# Fitting a nanobody to a kinesin light chain

How does a binder cover a greasy patch that has charges along its edge? At this site on a kinesin light chain from Pentapetalae, helical methionine, leucine and valine side chains lie beside acidic ones. Burying the first kind is generally favorable, while burying the second costs energy unless the binder offers a polar partner.

The target sequence, possibly a single domain, is: MALDDKVMEKMRIDLAELLHVVGRAQEGRMLLEECLLISERFKGKEHPSLVPHLVNLATSYSRSKNFAEAERLLRISLQILMKTVPPDDPSITFPMLNLAVTLYNLHRDEEAEKLALDVLSIREKAFGKESLPVGEALDCLVSIQTRLEKGESELVELLKRVLKVQEKAFGHDSEEVMETLKKIVHYLDKMGVKTEKYPLQKRLSLLRNKHKQMAVY

Our starting nanobody is: QVQLQESGGGSVQPGGSLTLSCAASGYTRHLLAVGWFRQAPGKENEGVAAIMIKPNIPTYADSVKGRFTISRDNAKDTVYLRMNSLKPEDTAIYYCASLVKEPNRGHSFAYWGQGTQVTVSS

The two are predicted to dock like this:
Amino acid sequence: MALDDKVMEKMRIDLAELLHVVGRAQEGRMLLEECLLISERFKGKEHPSLVPHLVNLATSYSRSKNFAEAERLLRISLQILMKTVPPDDPSITFPMLNLAVTLYNLHRDEEAEKLALDVLSIREKAFGKESLPVGEALDCLVSIQTRLEKGESELVELLKRVLKVQEKAFGHDSEEVMETLKKIVHYLDKMGVKTEKYPLQKRLSLLRNKHKQMAVY
Amino acid sequence: QVQLQESGGGSVQPGGSLTLSCAASGYTRHLLAVGWFRQAPGKENEGVAAIMIKPNIPTYADSVKGRFTISRDNAKDTVYLRMNSLKPEDTAIYYCASLVKEPNRGHSFAYWGQGTQVTVSS
């Protein structure tokens, strides 16, 4: 490999991100499409090495709110994985969760929920119930179930799990924790559960003051 | 932990020039690039220019191409944004930020400066 095709692949992916950052999404997608086409040429259209390129391109379309094209690419990536890895392999959950988010943005909430629950089950077994990958699946599930109008008690229980994951991964004072606390307090207030709400509300007030100070410097 | 400090903002007339500096103290793991963003009143943040760290590759938004130049002084860990032919539309708070790529393929702007005001008025 004379020019290290892996170095050029990485460069295209990283430059595509910079192009997206400065509002040149179409040029970024051209670079990502090159990665896909080169991999197809060398490995064939059903090789697992295509999956990261399909997901990167789908993510680019999602950033431009083209969720139909993102769905198409993610389903191709899942077809490849279903033929090449066991159905409980954790690698399948990455494009599967992306598809759940895409379907959520297309307002296909029951289908999105089914996928998010499958991702959660696989990730719990592979990484543990308090792992960051599980927290990501839980956060996605909360968004879906909120729109499906699941009960406030169920949503609070999921949010408490998200909070615990975020505290472990990002720290008790993180912006992620603060956002999750806002959601928990909101639902506890709607439920009228004052004894649980007040300690969290107090904690939230302290975090808001801390983040104001951090934003100043 | 990384701290970013912008400087060089100010007021100029249309057609004027300013150079912004972004000095970094400390370093982030997995640093990919440094970018400049701006936020005008009532608008969302927009990326203006970014420079990849290795190799040094500048990238620009179409709205500033040919007028702005991003560069990096490797010896001082400082990134510059030279802004020429300034227009009233360039009025904004300008922020620098460090772009990182997590080992699990995530890109994110992990560290932000506090911002420096640029005002272009006649």
């Amino acid at each position: 490999m004379a020019l290290d095709d892996k170095v050029m692949e990485k460069m295209r992916i990283d430059l595509a991100e910079l192009l997206h950052v400065v509002g040149r999404a179409q040029e970024g997608r051209m670079l990502l499409e090159e990665c896909l086409l080169i991999s197809e040429r060398f490995k064939g259209k059903e090789h697992p090495s295509l999956v990261p390129h399909l997901v990167n391109l789908a993510t680019s379309y999602s950033r431009s709110k083209n969720f139909a094209e993102a769905e198409r690419l993610l389903r191709i990536s899942l077809q490849i994985l279903m033929k090449t890895v066991p159905p409980d392999d954790p690698s399948i959950t990455f494009p599967m969760l992306n598809l759940a988010v895409t379907l959520y943005n297309l307002h296909r909430d029951e289908e999105a929920e089914k996928l998010a629950l499958d991702v959660l089950s696989i990730r719990e077994k592979a990484f543990g119930k308090e792992s960051l990958p599980v927290g990501e699946a839980l956060d996605c599930l909360v968004s879906i179930q909120t729109r499906l109008e699941k009960g406030e008690s169920e949503l609070v229980e999921l949010l408490k799990r998200v909070l615990k994951v975020q505290e472990k991964a990002f720290g008790h004072d993180s912006e992620e924790v603060m956002e999750t606390l806002k959601k928990i307090v909101h639902y506890l207030d709607k439920m009228g559960v004052k004894t649980e709400k007040y300690p969290l509300q107090k904690r939230l007030s302290l975090l808001r003051n801390k983040h104001k100070q951090m934003a100043v410097y | 932990q990384v701290q970013l400090q912008e400087s060089g903002g100010g007021s100029v007339q249309p057609g004027g020039s300013l150079t912004l500096s972004c000095a970094a103290s400390g370093y982030t793991r997995h640093l990919l690039a440094v970018g400049w963003f701006r936020q005008a009143p009532g608008k969302e943040n927009e990326g203006v220019a970014a420079i990849m760290i290795k190799p040094n590759i500048p990238t620009y938004a179409d709205s500033v191409k040919g007028r702005f130049t991003i560069s990096r002084d490797n010896a001082k860990d400082t990134v510059y944004l030279r802004m020429n032919s300034l227009k009233p539309e360039d009025t904004a708070i300008y922020y620098c930020a460090s772009l990182v790529k997590e080992p699990n393929r995530g890109h994110s702007f992990a560290y932000w400066g506090q911002g420096t005001q640029v005002t272009v008025s006649s």

Residues are numbered sequentially along each chain, without an antibody numbering scheme. Every structure and outcome here is computed, and none has been confirmed by experiment. We compare each mutant with the parent sequence, meaning the best design so far.

## 1. Ala33 to Thr

With Ala33 to Thr in CDR1, predicted affinity falls sharply. The alanine rests against the target's Leu18, whereas the mutant cannot be placed reliably on the target. There may be too little room for a branched side chain.

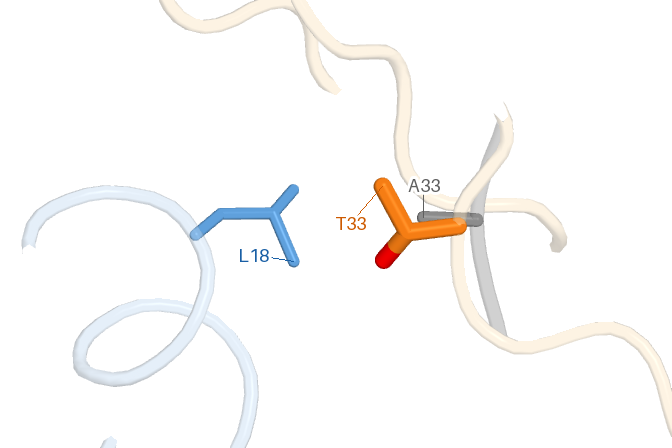
Ala33 to Thr, overlaid on the parent's pose near target Leu18, with the old side chain gray, the new one orange and target residues blue. Dashes in these pictures mark polar contacts in a single prediction; the discussion ignores those that don't recur across predictions.

## 2. Lys54 to Arg

Lys54 to Arg, in CDR2, gives a much poorer predicted binder. The lysine has no lasting contact with the target, and arginine keeps its charge, yet the modelled complex becomes uncertain. The contacts do not explain this.

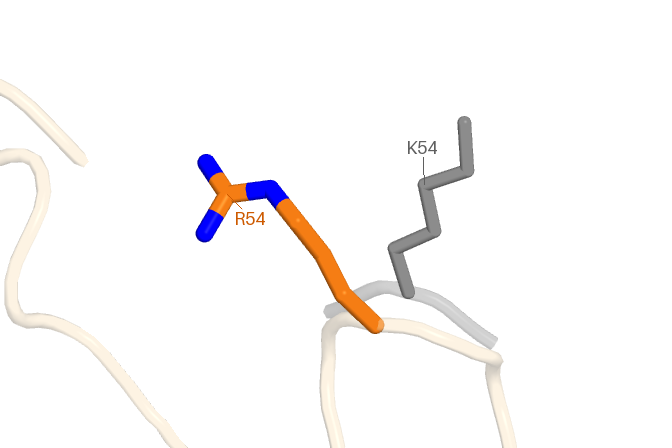
Lys54 to Arg, with no target residue near enough to draw.

## 3. Leu99 to Arg

Leu99 to Arg, in CDR3, is predicted to boost binding. Leucine only grazes the target's Glu17 and Leu18, while arginine lies along Glu17 and forms a salt bridge with Asp14. A long, positive side chain plausibly suits this acidic edge.

Elsewhere, the binder's Asn104 gains target Phe170, and its His107 lets go of Asp14 and Glu17. This mutant becomes the parent sequence.

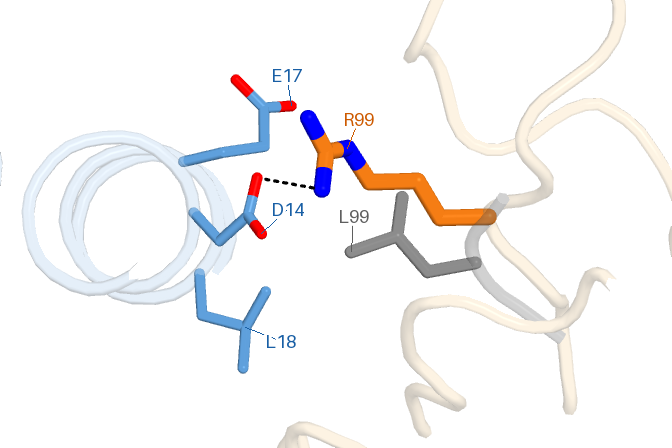
Leu99 to Arg, beside target Asp14, Glu17 and Leu18.

## 4. Asn104 to Leu

Predicted affinity is far lower with Asn104 to Leu in CDR3. Asparagine touches the target's Leu132 and Phe170 and hydrogen-bonds to the backbone of Ala169. Leucine merely brushes Glu136, and the nanobody moves. Its side chain cannot hydrogen-bond, which may cost the loop an anchor.

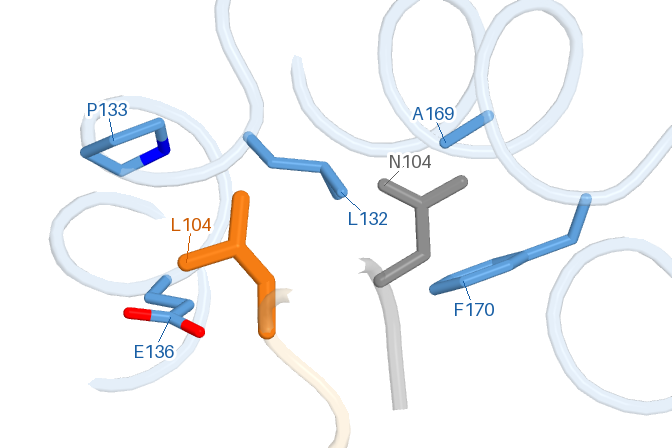
Asn104 to Leu, among target Leu132, Glu136, Ala169 and Phe170.

## 5. Arg99 to Tyr

Arg99 to Tyr is predicted to be strongly deleterious. Arginine engages the target's Asp14 and Glu17, but with tyrosine no dependable binding mode emerges. A rigid, neutral ring probably cannot replace the salt bridge.

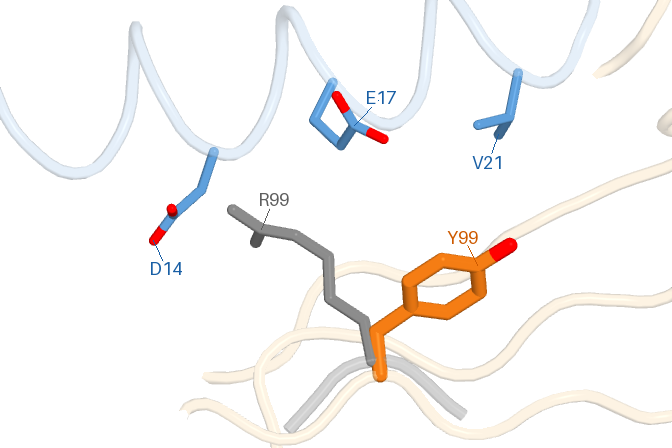
Arg99 to Tyr, overlaid on the parent's pose near target Asp14, Glu17 and Val21.

## 6. Pro58 to Thr

Changing Pro58 to Thr in CDR2 is predicted to diminish binding greatly. Neither residue holds a contact with the target, but the nanobody repositions: its Ala33 and Thr59 leave target Leu18, and Asn104 leaves Phe170. Proline's restricted backbone may keep the loop in shape.

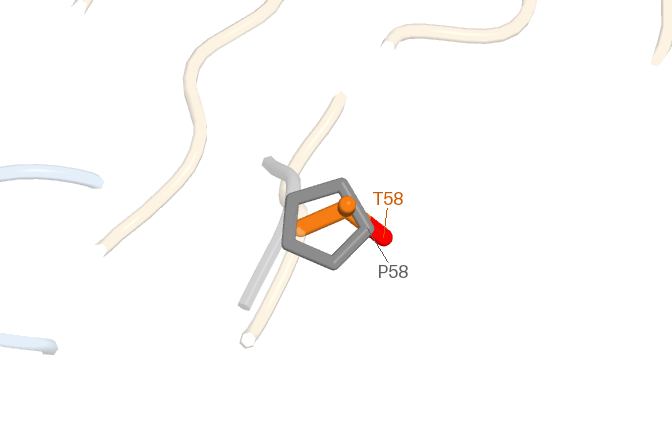
Pro58 to Thr, with no target residue within drawing range.

## 7. Phe109 to Ser

Phe109 to Ser, in CDR3, makes predicted affinity drop steeply. The ring covers the target's Leu18 and Val21, and with serine the placement is unreliable. A small polar group presumably leaves that greasy surface uncovered.

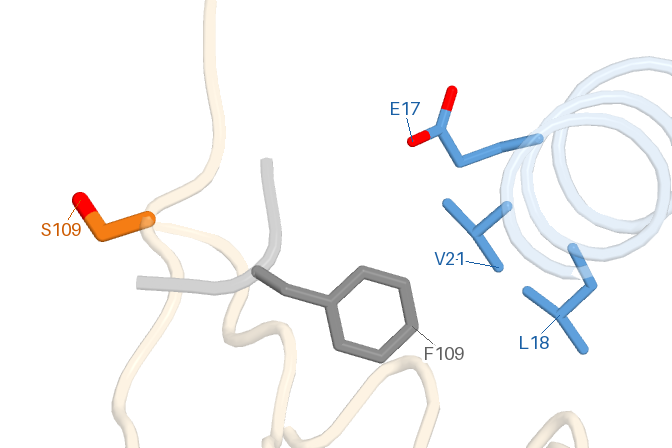
Phe109 to Ser, overlaid on the parent's pose near target Glu17, Leu18 and Val21.

## 8. Phe109 to Gly

The Phe109 to Gly mutant is a far poorer predicted binder. Glycine has no side chain to offer the target's Leu18 and Val21, and again no convincing complex appears. Lost nonpolar contact is the likely cause, perhaps with added loop flexibility.

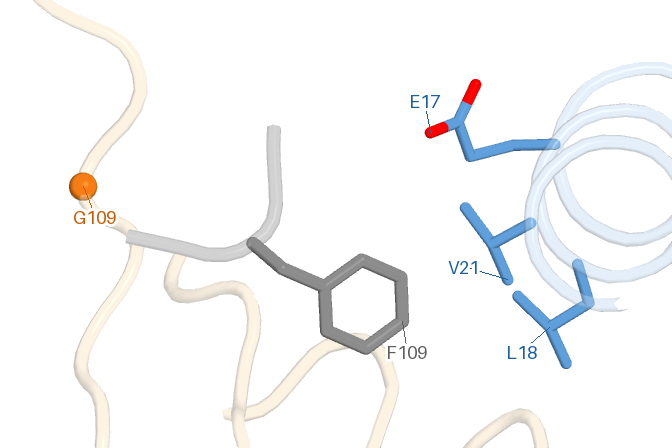
Phe109 to Gly, overlaid on the parent's pose near target Glu17, Leu18 and Val21.

## 9. Phe109 to Tyr

For Phe109 to Tyr, predicted affinity is much lower. Tyrosine keeps the ring that meets the target's Leu18 and Val21, yet its docking is uncertain too. Aromatic character is apparently not enough, and the hydroxyl may be too bulky or polar here.

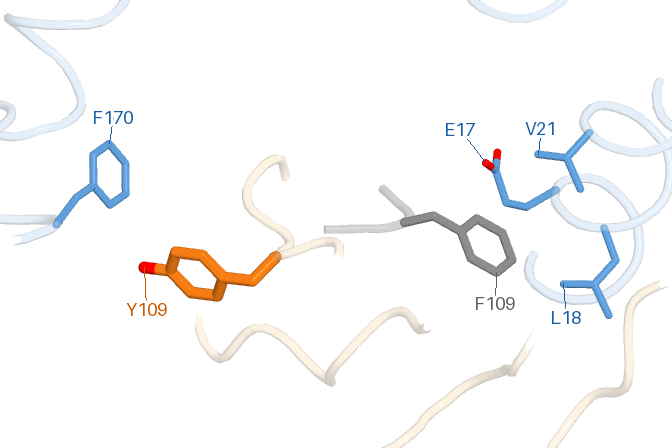
Phe109 to Tyr, overlaid on the parent's pose near target Glu17, Leu18, Val21 and Phe170.

## 10. Pro55 to Lys

Pro55 to Lys, in CDR2, is predicted to be highly deleterious. Proline sits against the target's Met11, while the lysine mutant finds no trustworthy fit. Losing a compact, rigid contact could be responsible, as could bringing positive charge near target Lys10 and Arg12.

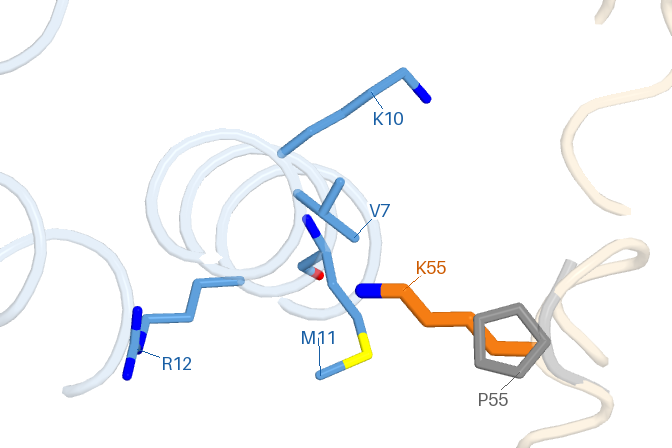
Pro55 to Lys, overlaid on the parent's pose near target Val7, Lys10, Met11 and Arg12.

## 11. Gly106 to Leu

With Gly106 to Leu in CDR3, predicted affinity rises. Glycine makes no persistent contact, whereas leucine leans on the target's Glu175 and Glu176, and its backbone hydrogen-bonds to Glu176. Glutamates have nonpolar stems, which may be what suits leucine.

The nanobody also resettles. Its His107 hydrogen-bonds to target Glu175, Asn45 reaches Val216, and Asn104 trades Phe170 for Glu136, so the benefit may be spread across several contacts. Leu106 joins Arg99 in the parent sequence.

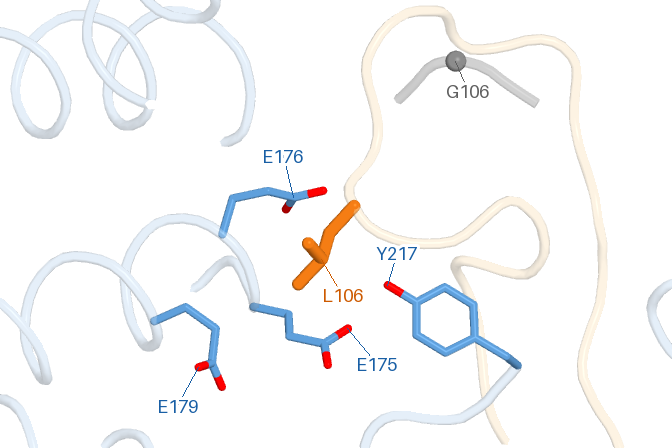
Gly106 to Leu, with the old binder overlaid on the new pose, near target Glu175, Glu176, Glu179 and Tyr217.

## 12. Arg99 to Lys

Arg99 to Lys gives a poorer predicted binder. Lysine keeps the charge but loses the salt bridge to target Asp14 and only skims Glu17. Other contacts reshuffle, with the binder's Met52 gaining target Leu18 as Ala33 loses it. Considering leucine and tyrosine as well, this position seems to need the reach and hydrogen bonding of arginine's guanidinium group.

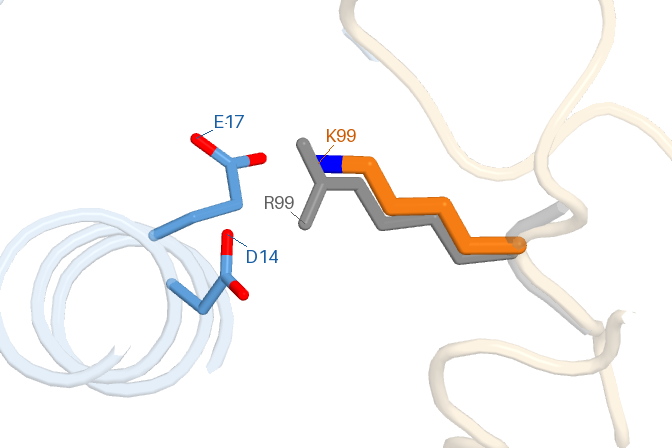
Arg99 to Lys, beside target Asp14 and Glu17.

## 13. Ala33 to Ile

Predicted affinity falls a long way with Ala33 to Ile. Isoleucine keeps alanine's contact with target Leu18 and adds Glu17, but the nanobody is displaced: its Ala50 loses Leu18, and Met52 exchanges Leu15 for Leu18. As with threonine, a larger, branched residue seems to crowd the fit.

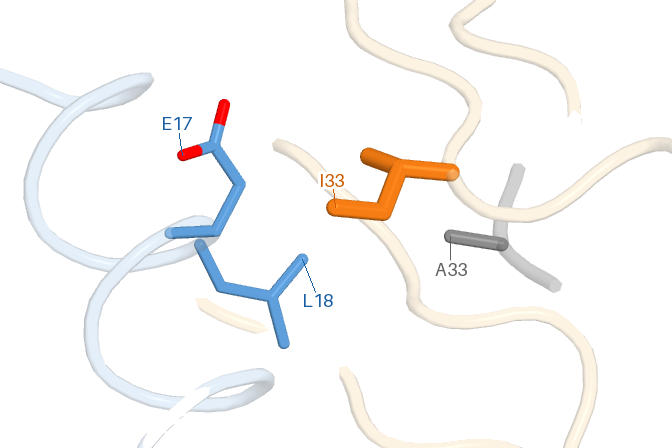
Ala33 to Ile, beside target Glu17 and Leu18.

## 14. Leu32 to Ala

Leu32 to Ala, in CDR1, is predicted to diminish binding severely. In the current parent, leucine has no consistent target contact, and alanine makes none. Still, the binder moves, and its Asn45, Ile57 and Asn104 lose target Val216, Met11 and Glu136, respectively. Leucine may support the loops from within.

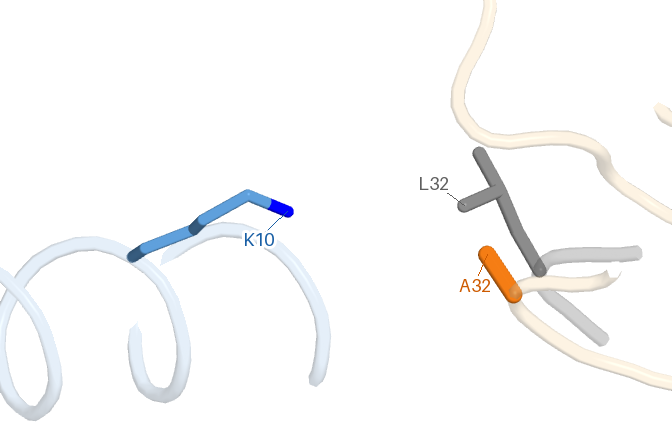
Leu32 to Ala, near target Lys10.

## 15. Leu106 to Tyr

Predicted affinity is lower for Leu106 to Tyr. Tyrosine keeps none of leucine's contacts with target Glu175 and Glu176, and the hydrogen bond from the binder's His107 to Glu175 disappears. Since glycine also fails to engage here, a medium-sized aliphatic side chain may fit best.

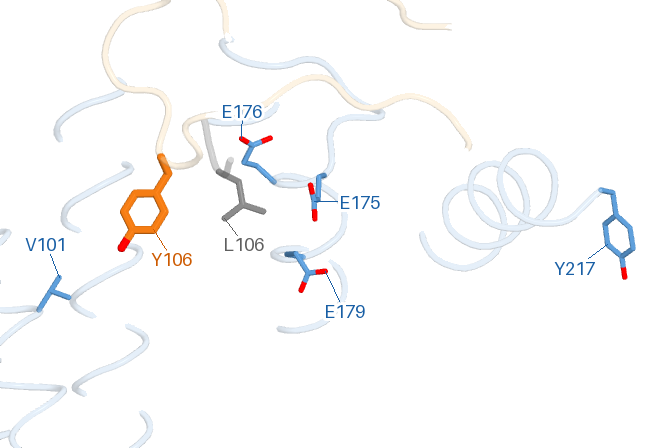
Leu106 to Tyr, near target Glu175, Glu176, Glu179 and Tyr217.

## 16. Thr59 to Phe

Thr59 to Phe, in CDR2, yields a much poorer predicted binder. Threonine touches the target's Leu18 and Leu19, and phenylalanine adds Leu15 and Val22. However, the nanobody changes position, and its Ile57 and Asn45 lose target Met11 and Val216. The ring may gain its local contacts at the expense of the wider fit.

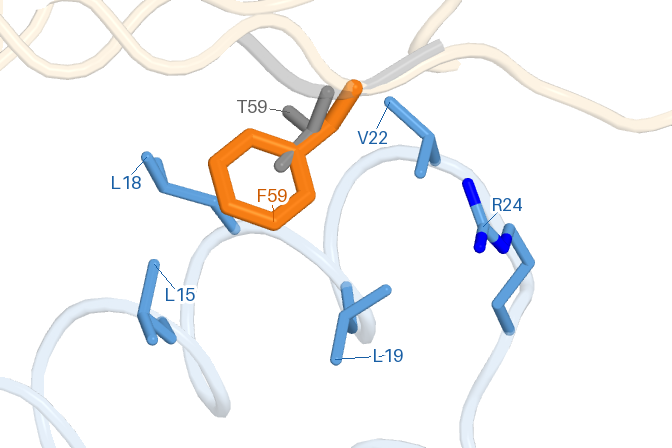
Thr59 to Phe, among target Leu15, Leu18, Leu19, Val22 and Arg24.

## What the predictions favor

The best design carries Leu99 to Arg and Gly106 to Leu. It is a far better predicted binder than the starting nanobody, with a confidently modelled interface.

Its sequence is: QVQLQESGGGSVQPGGSLTLSCAASGYTRHLLAVGWFRQAPGKENEGVAAIMIKPNIPTYADSVKGRFTISRDNAKDTVYLRMNSLKPEDTAIYYCASRVKEPNRLHSFAYWGQGTQVTVSS

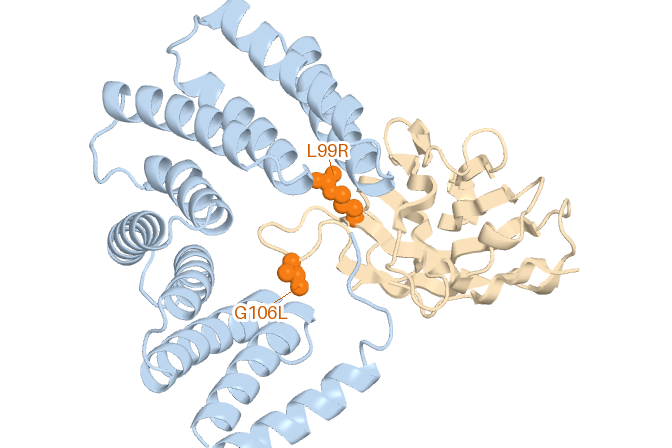
The final complex, with the target pale blue, the binder pale orange and the side chains that differ from the start as orange spheres.

The predictions favor closely fitted nonpolar cover for the target's helix from Met11 to Val22. On the binder, that means phenylalanine at 109 over Leu18 and Val21, small Ala33 and modest Thr59 against Leu18, and Pro55 against Met11.

At the acidic edges, they favor arginine at binder position 99 for target Asp14 and Glu17, hydrogen-bonding asparagine at 104 by Glu136, and leucine at 106 along Glu175 and Glu176. The binder's Arg105, His107 and Ser108 add polar links to Glu176, Glu175 and Glu17, though no mutation tests them.

They disfavor extra bulk at binder positions 33 and 59, a hydroxyl or a lost ring at 109, lysine at 55 or 99, leucine at 104, and tyrosine at 99 or 106. They also argue for keeping the binder's Leu32, Lys54 and Pro58, where mutations lower predicted affinity greatly even though the original residues hold no lasting contact with the target.